Designing a minibinder against a Dictyostelium purpureum Rho GTPase

A tryptophan on a strand is the landmark of this site on the target, a Rho GTPase from Dictyostelium purpureum. Nearby lie helical leucines, loop tyrosines and several charged side chains. Every structure and binding outcome here is a computed prediction, untested by experiment.

Target sequence: MSNNSDNNNNKYGDKVYYIKIVIVGDDGSGKTCLIYRLAENKFPQDYIPTIYGGYVGEFQFGPNKVQLAPWDTCGLEDQNKLRPLSYDHTNCFVLCFSISNRESFNRCLDFWYPEIQRFCPNTPIVLVGTKSDVYNNPNYVKEQLVTNSEGVEMANKIKAVQYIETSSLDNINIMKVFETASFLSIENLNSNNNKNKYNNNNKDVNMENNKRCIIN

Starting binder, 89 residues: MSPRSKFEKEGVMIMLKILRENIGKKISEEKIKKELIERAKPLSEKYGIDIKDENILSFIIKVVNSLGFKGPEDDERYEEYMEKLEKVE

The two are predicted to dock like this:
Amino acid sequence: MSNNSDNNNNKYGDKVYYIKIVIVGDDGSGKTCLIYRLAENKFPQDYIPTIYGGYVGEFQFGPNKVQLAPWDTCGLEDQNKLRPLSYDHTNCFVLCFSISNRESFNRCLDFWYPEIQRFCPNTPIVLVGTKSDVYNNPNYVKEQLVTNSEGVEMANKIKAVQYIETSSLDNINIMKVFETASFLSIENLNSNNNKNKYNNNNKDVNMENNKRCIIN
Amino acid sequence: MSPRSKFEKEGVMIMLKILRENIGKKISEEKIKKELIERAKPLSEKYGIDIKDENILSFIIKVVNSLGFKGPEDDERYEEYMEKLEKVE
Repeated sequence: MSNNSDNNNNKYGDKVYYIKIVIVGDDGSGKTCLIYRLAENKFPQDYIPTIYGGYVGEFQFGPNKVQLAPWDTCGLEDQNKLRPLSYDHTNCFVLCFSISNRESFNRCLDFWYPEIQRFCPNTPIVLVGTKSDVYNNPNYVKEQLVTNSEGVEMANKIKAVQYIETSSLDNINIMKVFETASFLSIENLNSNNNKNKYNNNNKDVNMENNKRCIIN
Repeated sequence: MSPRSKFEKEGVMIMLKILRENIGKKISEEKIKKELIERAKPLSEKYGIDIKDENILSFIIKVVNSLGFKGPEDDERYEEYMEKLEKVE
């Protein structure tokens, strides 16, 4: 039996979706490890990974084509002007922080959410607390770790659809993030199409475009 | 905008042009990378910046890959992105 078979093909029906998922968060937020573990768990051996740090590329996930694009902040302030140009047509953001790094957690509200809101105000967000294995690591002071309840509160503050804790080390919830982000992307596309299809004749295509992430 | 960011912006534009010119052709990623490096030589002189710096090259390639520009069906997106890039200050 092929390991590339996906028993969830019927979950999305026969329609093929082309979706874009952008993964954001500070350097050290666990994005890179999340992406590498996802690649190990889901993509077939005949897929040739990108040669860049972190994966940026088109992936086949069941019947769907998924573009996965990781982004962090860099030390050059001017590069922050170029990064948002790549947000165009994003269907879902995955916003990561490290459970062991409170600064990365705080920047979800202080930096990443404002940037997402400015460029993509109607795009769903999945909040991800990475490195959950640290909860069971005696080398970490538990009072310094971001708690599950704090993560849930942050998700509410940034209107994230879901909060998920992952461990790339223990391979926990890696696929749940990707499956959730893909489902939200498809749900959003279907909801917008249905809503605008039955409205006024004068609102057909322009209403569809007004609900998408559009970068000026 | 700093000279490095101007270089990176123009490098993104060069790479998009290379991809557009090679729609429908069998061309490897390595050959595209070599072409980017070659076409960026005048910019390297202009800004005093080495395109082979891994951080700079990596950033240009990452931005372009994130745009999802793939082929002839993306022609209108090419012009849209070129216009947006030219407006970045």

At the start, binder helix 3 covers that tryptophan, target W71. Helix 1 meets target D78, Q79 and L82, while helix 4 meets target L85 and D88. Each variant is compared with the baseline, the best design so far, and all substitutions are in the binder.

1. Binder K9 in helix 1 rests on target L82. Binder S66 in helix 3 touches target W71 and S86, with backbone hydrogen bonds to K20 and Q67, and binder loop residue G68 grazes target Q67. Would K to V at position 9, S to I at 66 and G to A at 68 alter binding? Yes, predicted binding is far weaker, and the baseline stays. No reliable pose emerges, so crowding of target W71 by the branched isoleucine is only a guess.

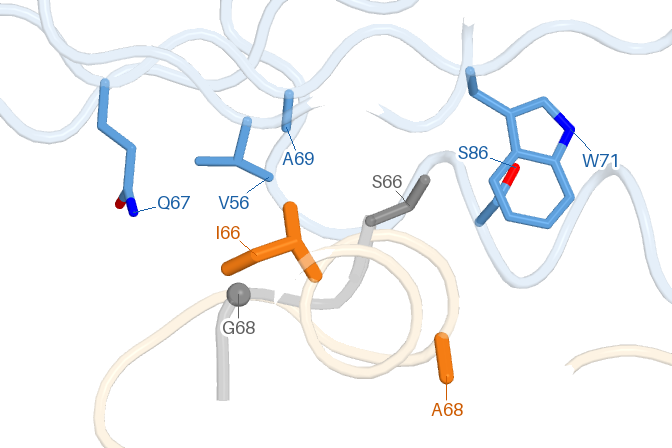
S to I at position 66 and G to A at 68 appear with old side chains gray, new ones orange, and target residues including Q67, W71 and S86 blue. Only one of the repeated predictions is pictured each time, with dashes for its possible hydrogen bonds; the text goes by what most predictions agree on, which may be fewer bonds.

2. Binder N65 in helix 3 contacts target V56 and Q67. Binder K84 in helix 4 forms a salt bridge with target D88 and touches I215 and N216. Would N to Y at position 65 with K to N at 84 be preferred? Yes, this variant is predicted to bind better and becomes the baseline. Binder Y65 lies against target Y52, and binder N84 hydrogen-bonds to target N216. Binder R77 takes over the salt bridge, while binder E80 no longer sits close to target D88. Aromatic packing and reduced repulsion between those acids may both help.

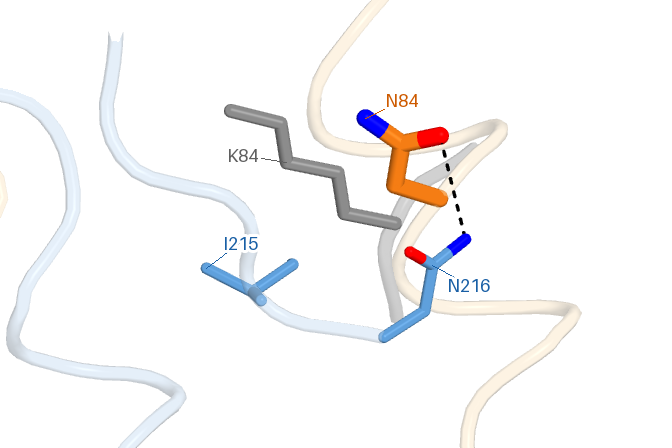
K to N at position 84 is shown by target I215 and N216, with the old binder laid onto the new pose.

3. Binder R77 in helix 4 pairs with target D88, hydrogen-bonds to H89 and lies near the like-charged K20. Binder loop residues K70 and E89 have no steady partners. Would K to F at position 70, R to K at 77 and E to S at 89 disrupt binding? Yes, predicted binding suffers badly, and the baseline stays. With no dependable pose, contacts cannot explain the loss.

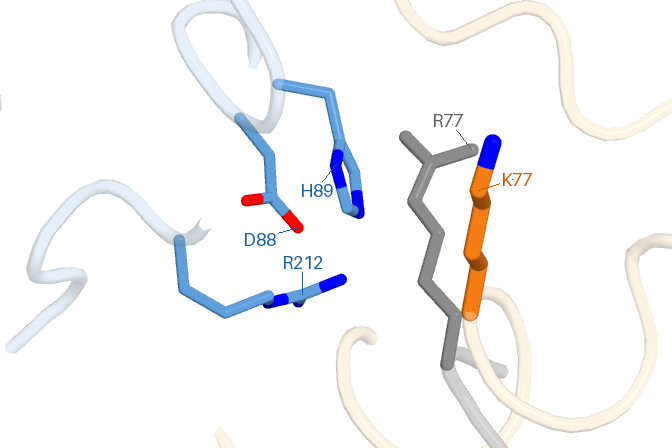
R to K at position 77 is shown with target D88, H89 and R212.

4. Binder V12 in helix 1 has no steady contact, binder Y65 meets target Y52 and Q67, and binder L85 in helix 4 touches the target's own L85. Do V to I at position 12, Y to A at 65 and L to F at 85 strengthen or weaken binding? They are predicted to strengthen it, and all are carried forward. Binder F85 spans target L82 and L85, binder I12 brushes L82, and binder A65 keeps the tyrosine's partners. Fuller coverage of the leucines is a plausible reason, and position 65 apparently needs no ring.

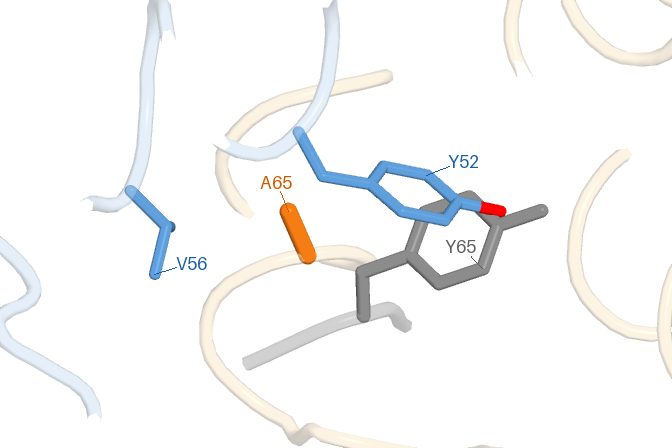
Y to A at position 65 is shown with target Y52 and V56.

5. Binder L67 in helix 3 sits against target S86, and binder V88, in the terminal loop, against target K81 and L82. Do L to M at position 67 and V to L at 88 improve binding? No, predicted binding is far worse, and neither is kept. Both new side chains settle on target L85, with binder L88 also reaching target N216. Binder F85 loses target L82, and binder E89 loses its backbone hydrogen bond to target K81, suggesting that the binder's tail is unseated.

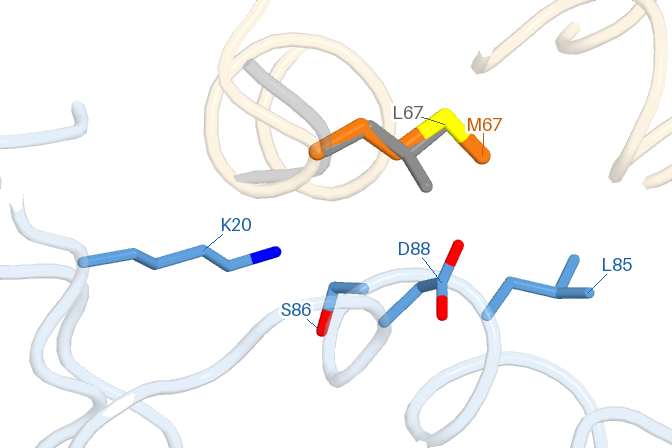
L to M at position 67 is shown with target K20, L85, S86 and D88.

6. Binder I14 in helix 1 has no steady contact, while binder L67 and V88 touch target S86, K81 and L82 as before. Would I to T at position 14, L to M at 67 and V to L at 88 make binding differ from the baseline? Yes, it is modelled as much weaker, and the variant is dropped. Binder T14 finds no partner, M67 moves to target L85, and binder L88 only grazes target L82 and I215. The same tail contacts disappear, pointing toward the shared substitutions.

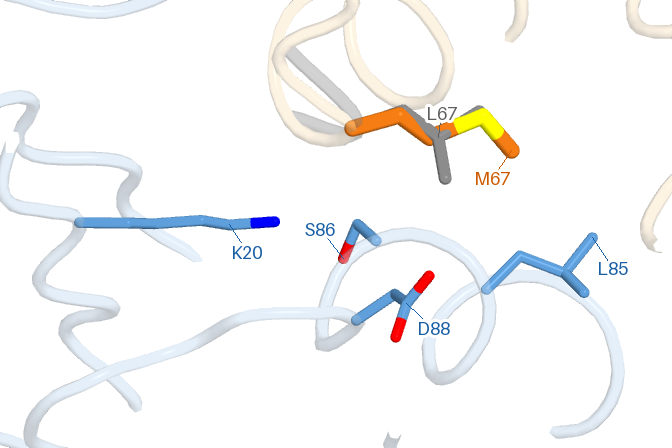
Target K20, L85, S86 and D88 are drawn around L to M at position 67.

7. Binder F7 in helix 1 also lacks a steady contact. Would F to L at position 7 be preferred when combined with L to M at 67, by target S86, and V to L at 88, by target K81 and L82? No, the baseline is predicted to bind far better and stays. Binder L7 and L88 hold nothing steadily, and binder M67 again meets target L85. Leucine at 88 repeatedly fails to reproduce valine's packing and may fit poorly, though it is not tested alone.

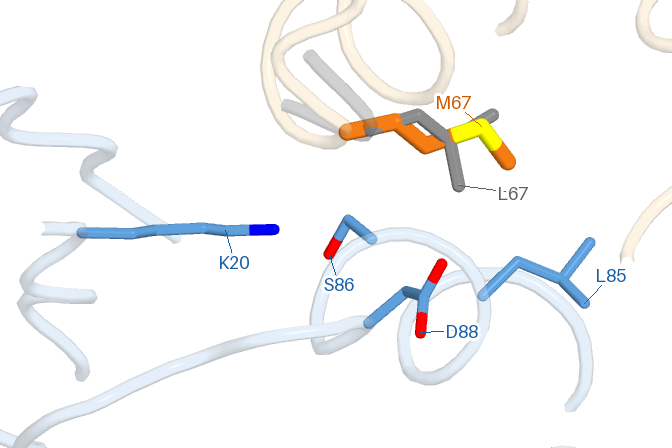
L to M at position 67 appears beside target K20, L85, S86 and D88.

8. Binder E29 in helix 2 touches target I51 and Y52. In helix 3, binder F59 nestles among target W71, C74, Q79 and L82, and binder I61 meets target Y55. Would E to K at position 29, F to Y at 59 and I to E at 61 disrupt binding? Yes, predicted binding falls steeply, and the baseline stays. Binder K29 only skims the target loop, and binder E61 lies against target Y52. Binder Y59 hydrogen-bonds to the backbone of target Q79 but loses C74 and L82. Burying a hydroxyl and a charge may cost more than that bond returns.

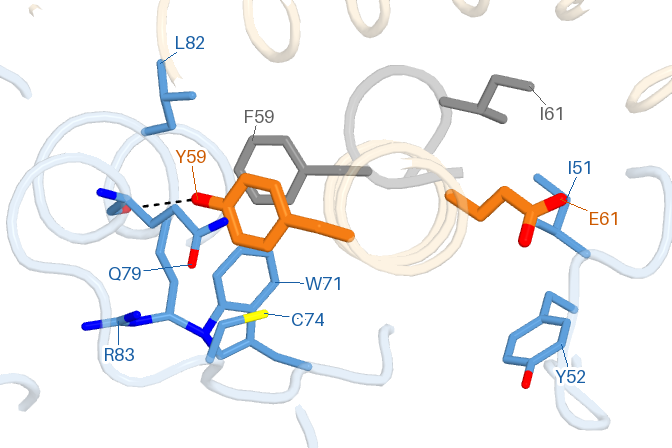
F to Y at position 59 and I to E at 61 appear with target residues including Y52, W71, Q79 and L82.

9. Binder E29 touches target I51 and Y52, binder F59 fills the patch beside target W71, and binder F85 covers target L82 and L85. Do E to D at position 29, F to L at 59 and F to A at 85 strengthen or weaken binding? They are predicted to weaken it greatly and are discarded. The pose shifts: binder D29 meets target T50 and I51, binder L59 moves to target G75 and L76, and binder A85 retains only target L85. The smaller side chains probably leave the hydrophobic surface underfilled.

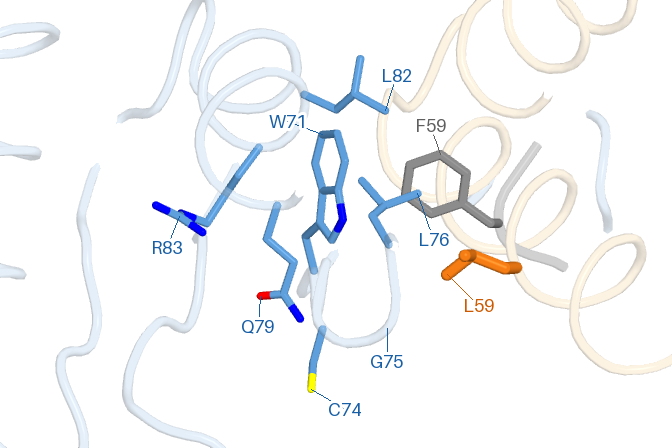
F to L at position 59 appears with target residues including W71, G75, L76 and L82.

10. Binder S5 in helix 1 rests on target D78, binder E29 on target I51 and Y52, and binder F85 on the target leucines. Do S to Y at position 5, E to S at 29 and F to W at 85 improve binding? No, computed binding is much worse, and the baseline stays. Binder Y5 adds target L82, binder W85 keeps both leucines, and binder S29 scarcely reaches target I51. Binder M1 and S2 lose target D78, so bulk at position 5 may displace the start of the chain.

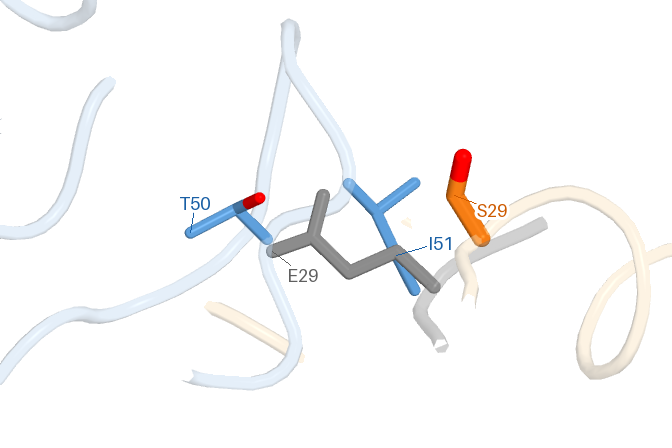
E to S at position 29 is shown by target T50 and I51, with the old binder laid onto the new pose.

11. Binder S5, E29 and F59 contact target D78, the I51 loop and the W71 patch, respectively. Would S to K at position 5, E to W at 29 and F to N at 59 change binding? Yes, it is predicted to be far weaker, and nothing is kept. No trustworthy pose is found. A small polar residue seems ill suited to phenylalanine's hydrophobic seat, but the cause is unresolved.

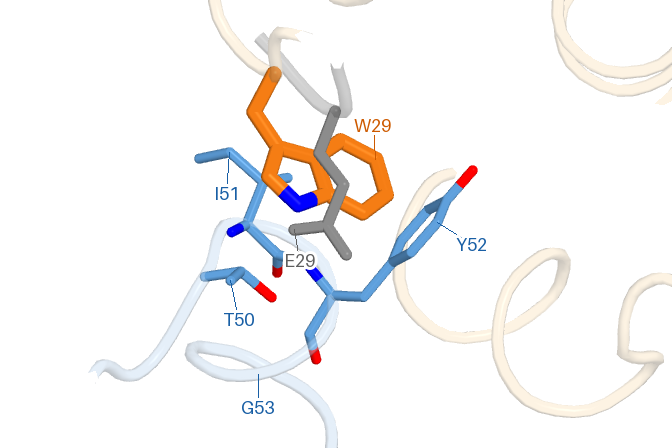
E to W at position 29 is shown by target T50, I51, Y52 and G53, with the variant laid onto the earlier design's pose.

12. Binder S5 touches target D78, binder N84 brushes target L85 and I215, and binder F85 spans target L82 and L85. Would S to L at position 5, N to R at 84 and F to L at 85 be preferred? No, the baseline is expected to bind far better and stays. Binder L5 moves to target K81 and L82, binder R84 pairs with target D88, and binder L85 misses target L82. Binder M1 and S2 again release target D78. The new salt bridge apparently cannot offset these losses.

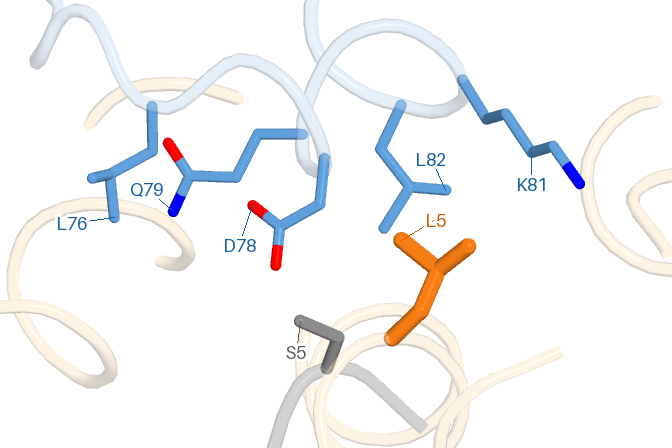
S to L at position 5 is shown with target L76, D78, Q79, K81 and L82.

13. In this baseline, binder K70 forms a salt bridge with target E58. Binder I12 grazes target L82, and binder N84 grazes target L85 and I215. Would I to V at position 12, K to H at 70 and N to R at 84 disrupt binding? Yes, modelled binding drops sharply, and the baseline stays. Binder V12 has no steady contact, binder H70 touches target Y18 and hydrogen-bonds to E58, and binder R84 pairs with target D88. Contacts with target D78 and Q79 are lost, which may matter, though the responsible substitution is unclear.

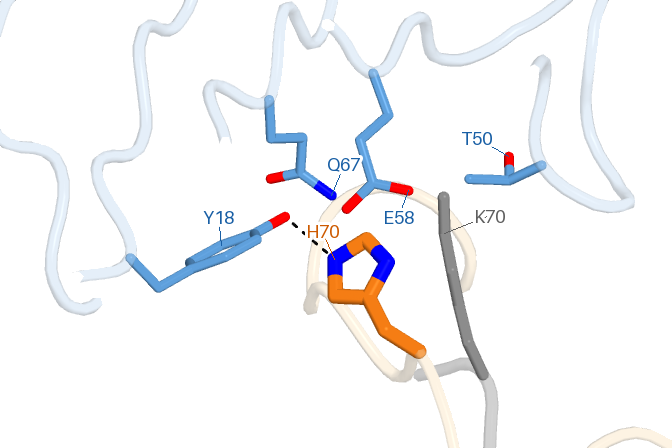
K to H at position 70 is shown by target Y18, T50, E58 and Q67, with the old binder laid onto the new pose.

14. In helix 3, binder S58 touches target Y55 and binder L67 touches target S86. Binder Y81 in helix 4 hydrogen-bonds to target D88. Do S to M at position 58, L to M at 67 and Y to Q at 81 strengthen or weaken binding? They are predicted to strengthen it, giving a new baseline. Binder M58 lies on target Y55, plausibly covering the ring better than serine. Binder M67 keeps target S86 and adds a backbone hydrogen bond to K20, while binder Q81 bonds to the backbone of target L85. Methionine at 67 is thus tolerated here, casting more suspicion on leucine at 88 in the earlier losses.

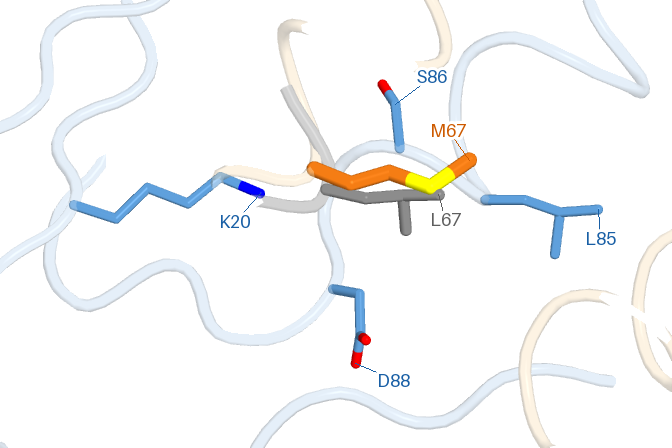
L to M at position 67 is drawn among target K20, L85, S86 and D88.

15. Binder E8 in helix 1 hydrogen-bonds to target Q79, binder A65 touches target Y52, and binder R77 pairs with target D88 beside H89. Do E to L at position 8, A to I at 65 and R to M at 77 improve binding? No, predicted binding is far worse, and the baseline stays. In a shifted pose, binder L8 meets target D78 and L82, binder I65 meets target Y52, Y55 and I215, and binder M77 keeps only target H89. Extra nonpolar contact probably cannot replace the lost hydrogen bond and salt bridge.

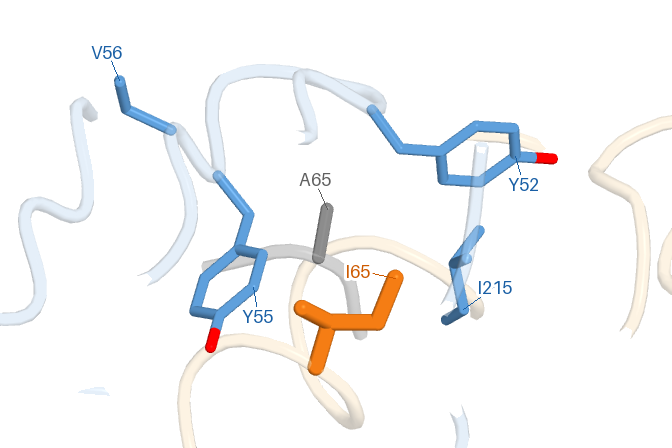
A to I at position 65 is shown with target Y52, Y55, V56 and I215.

The best design is variant 14, which has a confidently modelled interface and is predicted to bind far better than the start. Its new residues are I12, M58, A65, M67, Q81, N84 and F85.

Final sequence: MSPRSKFEKEGIMIMLKILRENIGKKISEEKIKKELIERAKPLSEKYGIDIKDENILMFIIKVVASMGFKGPEDDERYEEQMENFEKVE

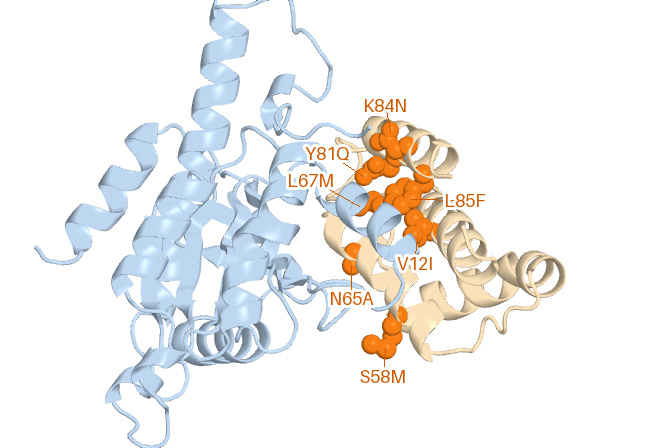
The whole final complex shows the target in pale blue and the binder in pale orange, with side chains that differ from the start as orange spheres.

Because the substitutions come in groups, preferences at single positions remain inferences. The predictions favor a hydrophobic center, with phenylalanine at binder position 59 against target W71 and L82, phenylalanine at 85 across target L82 and L85, and compact valine at 88. They also favor nonpolar side chains at binder positions 58, 61 and 65 against target Y52 and Y55, with alanine sufficient at 65, and they accept methionine at 67.

Around this center, the predictions favor small serines at binder positions 5 and 66, glutamate at 8 for target Q79, glutamate at 29 for the target's I51 loop, arginine at 77 for target D88, and neutral amides at 81 and 84. They disfavor variants that replace either central phenylalanine, add bulk at 5 or 66, put leucine at 88 or arginine at 84, or trade the polar contacts at the rim for hydrophobic ones.